Student: Which surface does this antibody Fv cover? Its target is a HEAT repeat domain-containing protein from Enterobacterales, possibly just one domain of it.

Target: MSTTAISRLVDLTRDTNNDVKTAAIYALGESGYKTTATISRLTDLTRDINNDVKIAAIKALGRILRPDTATH

Starting design: VH: EVQLVESGAEVKKPGSSVKVSCKASGYTFNRYDMHWVRQAPGQGLEWMGGIITIIGRAYYAQKFQGRVTITADESTSTAYMELSSLRSEDTAVYYCARGDSDFAFNMAVWGQGTTVTVSS VL: QSALTQPASVSGSLGQSVTISCTGTSSFDIGDNLVSWYQQHPGKAPNLMIYEDKRASGVSNRFSGSKSGNTASLTISGLQAEDEADYYCSSVTESGSAVFGGGTKLTVL

Tutor: It covers the target's first helix, the loop around Y33 and K34, and the helix beginning at T36. Numbering runs sequentially along each chain; binder residues carry VH or VL, and unlabelled residues are the target's. Every structure and binding outcome here is computed, not measured.

Student: What happens with VH D102T and VL V92I? The aspartate forms a salt bridge with R14 while lying near the like-charged D11, and the valine rests against T3.

Tutor: The modelled interaction gets much weaker, and the mutant cannot be placed reliably. Losing the salt bridge may cost more than relief from D11 repays, though the isoleucine could also contribute.

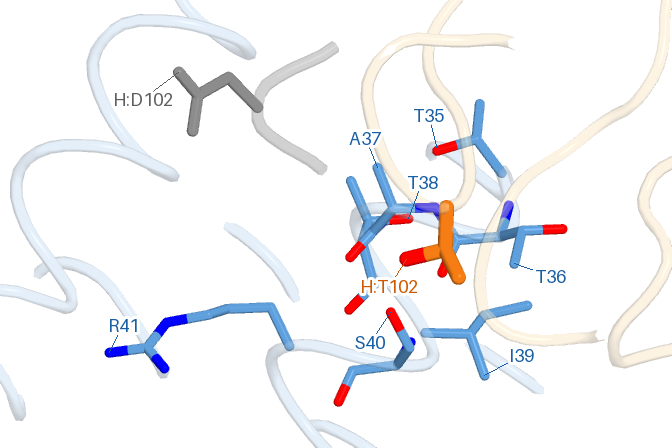
VH D102T, overlaid on the template's pose near target T35 to R41, with the old side chain gray, the new one orange and target residues blue. Throughout, dashed lines are the polar contacts of just the one model drawn; the discussion ignores those that don't recur across predictions.

Student: And VL N33V with VL L34P? The asparagine hydrogen-bonds to T3. The leucine touches T3, and its backbone bonds to T3 and T4.

Tutor: Predicted binding is far weaker, with no dependable pose. Valine has no polar side chain and proline has no backbone NH, so the pair probably disrupts the hydrogen bonding at the start of the first helix.

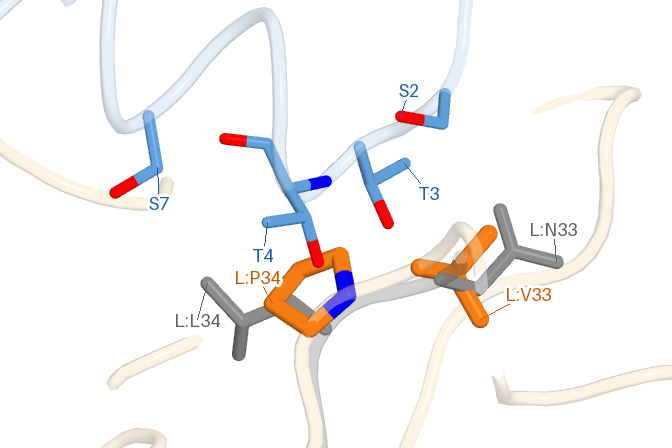
VL N33V and VL L34P, overlaid on the template's pose beside target S2, T3, T4 and S7.

Student: What about VH R57K with VH F103N? The arginine sits near the positive K34, and the phenylalanine lies against T3 and Y33.

Tutor: They weaken the modelled interaction and leave the pose uncertain. Lysine keeps the like charge, while asparagine gives up a broad nonpolar surface, which may be the cost.

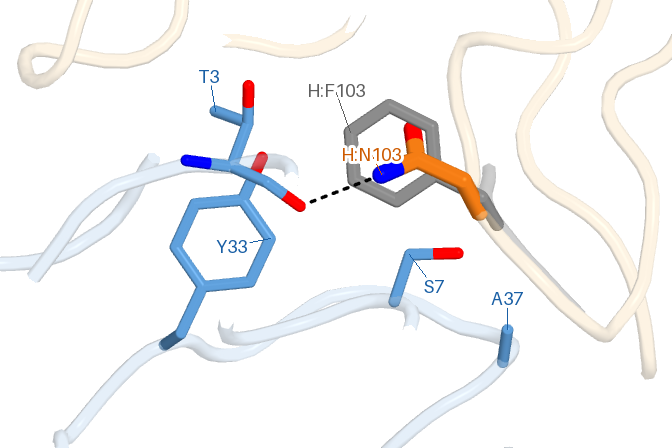
VH F103N with target T3, S7, Y33 and A37.

Student: How do VL V92L and VL G96N fare? The valine contacts T3, while the glycine has no lasting contact.

Tutor: The modelled interaction gets stronger, and this mutant becomes the template, the design that further changes build on. VL L92 still touches T3 and adds a backbone hydrogen bond to it, while VL N96 lies against Y33 and hydrogen-bonds to it. VL L34 gains packing with T4 and S7 but loses its bond to T4, and some VH packing goes too. A closer fit around T3 and Y33 seems likely, but neither change can be credited alone.

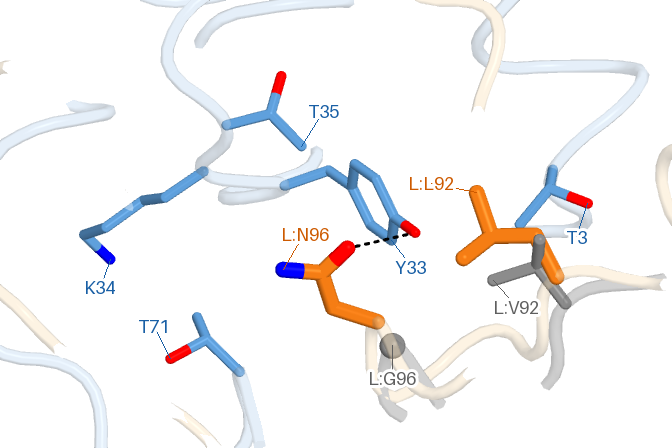
VL V92L and VL G96N with target T3, Y33, K34 and T35.

Student: What does VH R57Q do by itself, replacing the arginine near K34?

Tutor: It strengthens the modelled interaction and joins the template. The glutamine only grazes K34, so the gain probably comes from removing repulsion between positive charges, which the earlier lysine would have preserved.

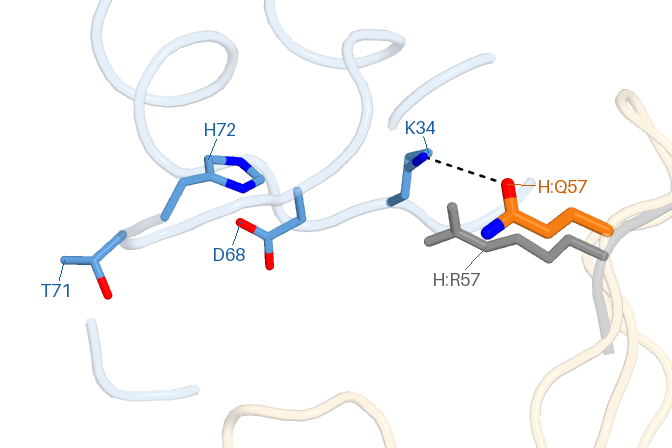
VH R57Q with target K34, D68, T71 and H72.

Student: Consider VH I52L, VH T53F and VL N33Q. The isoleucine lies along K34, T35 and T36, the threonine hydrogen-bonds to T36, and the asparagine bonds to T3.

Tutor: A much weaker interaction is predicted, without a trustworthy pose. Phenylalanine lacks threonine's hydroxyl and may crowd T36, although the other changes could disturb the fit as well.

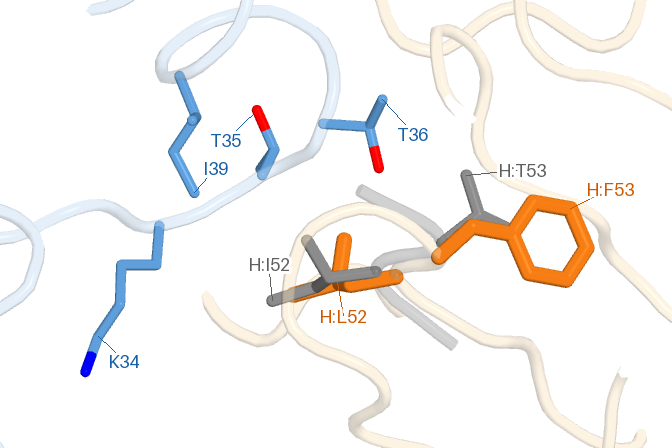
VH I52L and VH T53F with target K34, T35, T36 and I39.

Student: And VH Y32L, VH F103I and VL L34Y? VH Y32 brushes T36, VH F103 now contacts I6 and Y33, and VL L34 covers T3, T4 and S7.

Tutor: The modelled interaction gets weaker. VH L32 still brushes T36, but VH I103 only skims S7, VL Y34 misses T4, and VL N96 loses its packing with Y33. Those losses plausibly outweigh the contacts gained elsewhere.

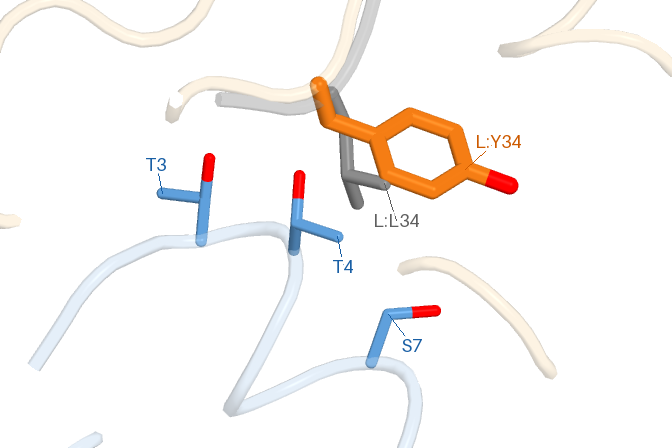
VL L34Y with target T3, T4 and S7.

Student: What about VH I55D alone? That isoleucine rests against K34 and I39.

Tutor: Binding weakens in the model. The aspartate forms a salt bridge with K34 but gives up the packing. Nonpolar contact with I39 and the lysine's hydrocarbon stem appears to be worth more here than a charge pair.

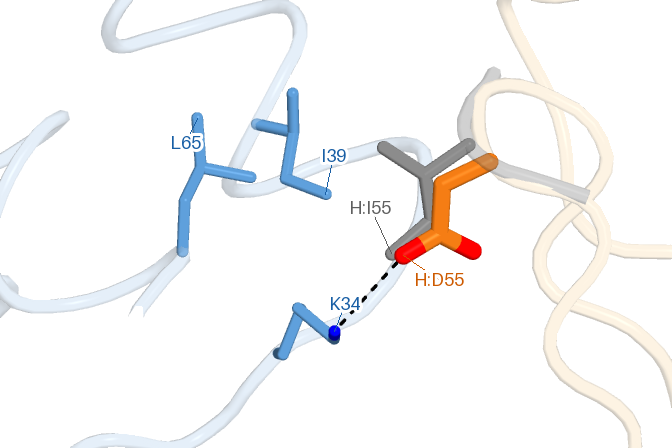
VH I55D with target K34, I39 and L65.

Student: Then take VH F103T, VH A108D and VL E94D. The phenylalanine contacts I6 and Y33, the alanine has no steady partner, and the glutamate just reaches M1, T3 and Y33.

Tutor: The modelled interaction becomes much stronger, and all three enter the template. VH T103 sits against S7 and makes a backbone hydrogen bond to Y33, while VL N96 loses its own bond to Y33. VH D102 gains contact with V10, though it also nears D11, and the backbone of VH I54 bonds to T36. The smaller threonine may let CDR-H3 settle closer. Neither new aspartate steadily touches the target, but either could act indirectly.

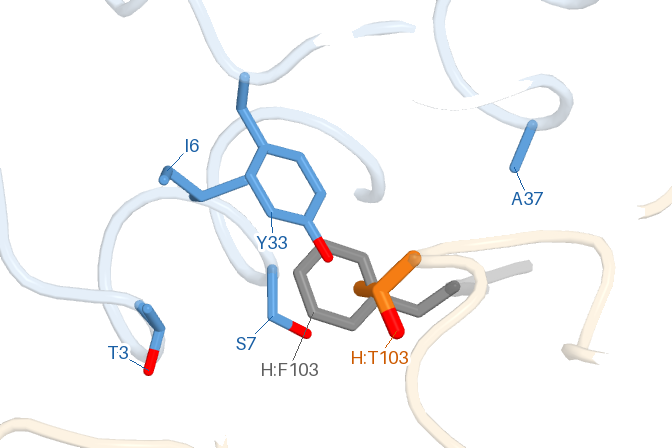
VH F103T with target T3, I6, S7, Y33 and A37.

Student: What follows from VH T103D with VL L34F? The threonine has those S7 and Y33 contacts, and the leucine spans T3, T4 and S7.

Tutor: The predicted interaction is far weaker. VH D103 loses both contacts and lies at the edge of D11, while VL F34 loses T4. VH F105 picks up I6, S7 and Y33, suggesting a rearranged loop. Another negative charge near D11 may be part of the problem.

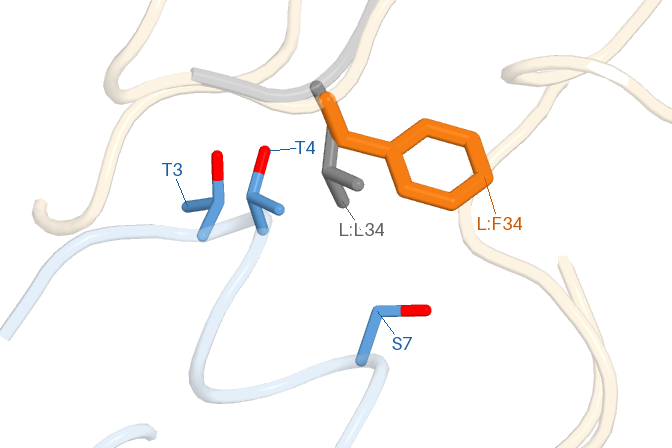
VL L34F with target T3, T4 and S7.

Student: How about VH A104P with VL L92V? The alanine touches T35, and the leucine now touches T3 and Y33.

Tutor: That pair greatly weakens the modelled interaction. The proline meets Y33 instead of T35, and the valine keeps T3 but not Y33. VH D102 leaves V10 and VH I54 loses its bond to T36, so VH may be seated less well, despite new hydrogen bonds from VL.

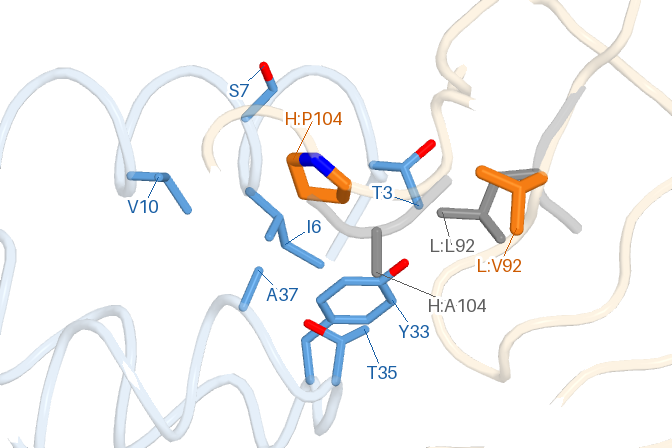
VL L92V and VH A104P with target T3, V10, Y33 and T35.

Student: And VH D33S alone? The aspartate hydrogen-bonds to both the backbone and side chain of T36.

Tutor: Modelled binding gets much weaker, and no reliable pose emerges. A carboxylate suits the exposed backbone NH groups at the start of a helix. Serine, shorter and neutral, probably cannot hold T36 in the same way.

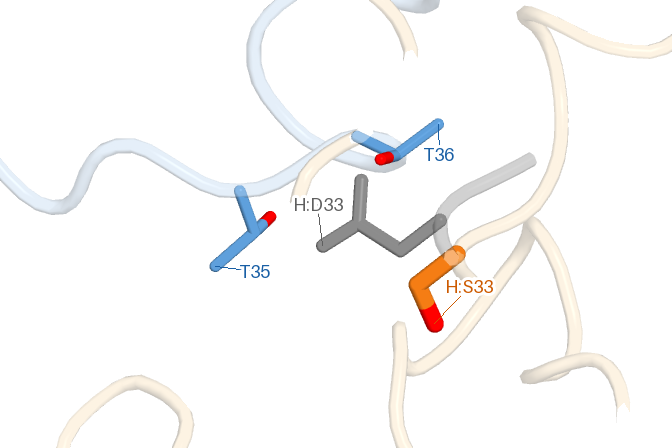
VH D33S with target T35 and T36.

Student: What of VH I52L with VH A104V? The isoleucine runs along K34, T35 and T36, and the alanine meets T35.

Tutor: The interaction comes out far weaker in the prediction. The leucine loses T36, and neighbouring VH T53 and VH I54 lose hydrogen bonds to it. The valine shifts to T3, I6 and S7. Even these conservative changes in shape seem to loosen the hold on T36.

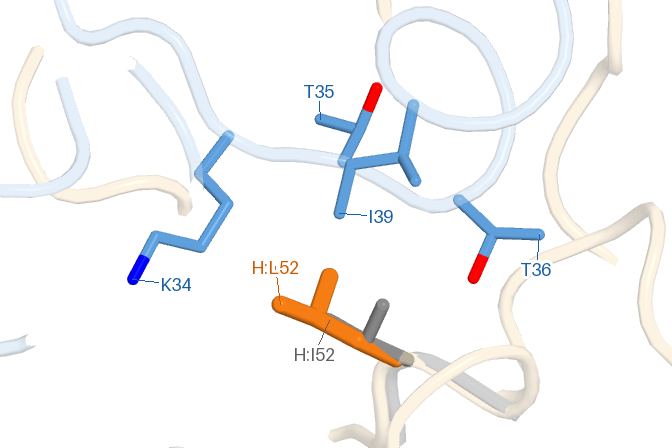
VH I52L with target K34, T35, T36 and I39.

Student: Suppose VH T103G comes with VL D32S and VL N33S. The threonine engages S7 and Y33, the aspartate's backbone bonds to S2, T3 and T4, and the asparagine bonds to T3.

Tutor: The modelled interaction weakens sharply. VL S32 keeps only the bond to S2, while VL S33 and VH G103 make glancing contacts. The likely costs are a thinner hydrogen-bond network and a more flexible CDR-H3.

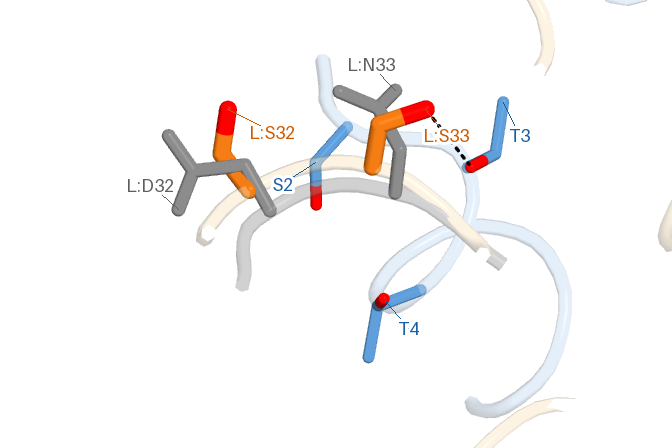
VL D32S and VL N33S with target S2, T3 and T4.

Student: And VH T103P, VL L34V and VL E52G? The threonine contacts S7 and Y33, the leucine covers T3, T4 and S7, and the glutamate has no regular contact.

Tutor: Expected binding is much weaker. The proline loses the Y33 bond and hardly reaches S7, the shorter valine retains only T3, and VH A104 leaves T35. Poorer coverage of the first helix may explain it; the contacts say nothing about the glycine's part.

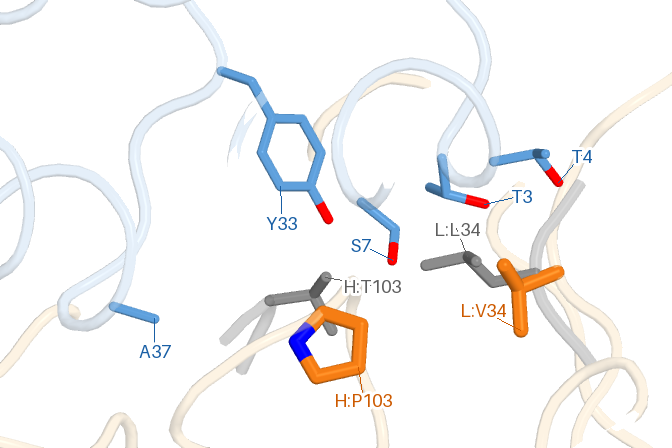
VL L34V and VH T103P with target T3, T4, S7 and Y33.

Student: What happens with VH R31S, VH I54R and VH I55V? VH R31 forms a salt bridge with D44, VH I54 contacts T36 and I39, and VH I55 contacts K34 and I39.

Tutor: The modelled interaction gets far weaker, with no pose firm enough to read. Removing a salt bridge while putting a charge beside the nonpolar I39 is a plausible cause, but the effects cannot be separated.

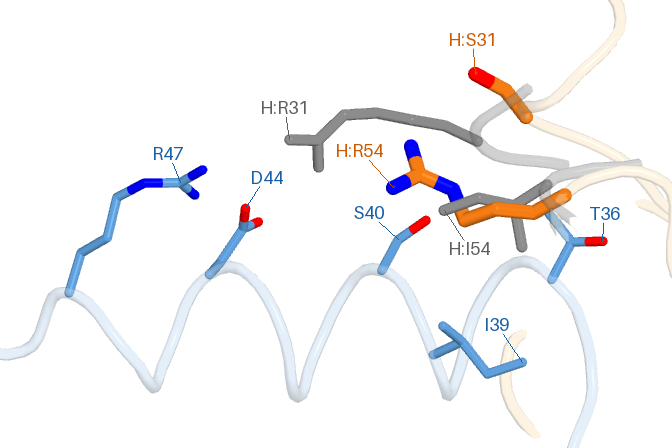
VH I54R and VH R31S with target T36, I39, S40, D44 and R47.

Student: Which design comes out best overall?

Tutor: The template carrying VH R57Q, F103T and A108D with VL V92L, E94D and G96N. Its modelled interaction is much stronger than the starting design's, and its interface is predicted with confidence.

Its sequence: VH: EVQLVESGAEVKKPGSSVKVSCKASGYTFNRYDMHWVRQAPGQGLEWMGGIITIIGQAYYAQKFQGRVTITADESTSTAYMELSSLRSEDTAVYYCARGDSDTAFNMDVWGQGTTVTVSS VL: QSALTQPASVSGSLGQSVTISCTGTSSFDIGDNLVSWYQQHPGKAPNLMIYEDKRASGVSNRFSGSKSGNTASLTISGLQAEDEADYYCSSLTDSNSAVFGGGTKLTVL

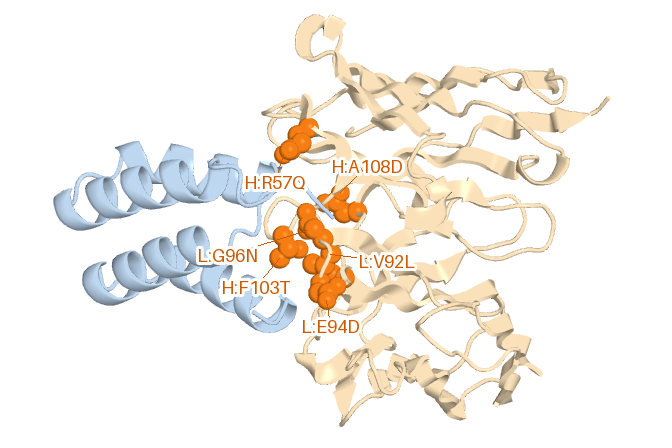
The whole final complex, with the target pale blue, the binder pale orange and side chains that differ from the start as orange spheres.

Student: So what does this target want from a binder?

Tutor: The predictions favor hydrogen bonds at the starts of both contacted helices. At T36, that means aspartate at VH 33, the clearest single requirement, supported by threonine at VH 53. Around S2 to T4, it means VL D32 and VL N33, with leucines at VL 34 and VL 92 for packing.

They also favor isoleucines at VH 52, 54 and 55 over the patch from K34 to I39, and a neutral glutamine at VH 57, which hydrogen-bonds to K34 in the final model. VH T103, VH A104 and VL N96 fit around S7, Y33 and T35, while VH R31 and VH D102 pair with D44 and R14. Most of these preferences come from combined changes, so they are less certain individually.

The predictions argue against a positive charge at VH 57, trading VH I55 for a salt bridge, or replacing VH D33 with serine. More tentatively, they disfavor aromatic rings at VL 34 and prolines in the contacting loops.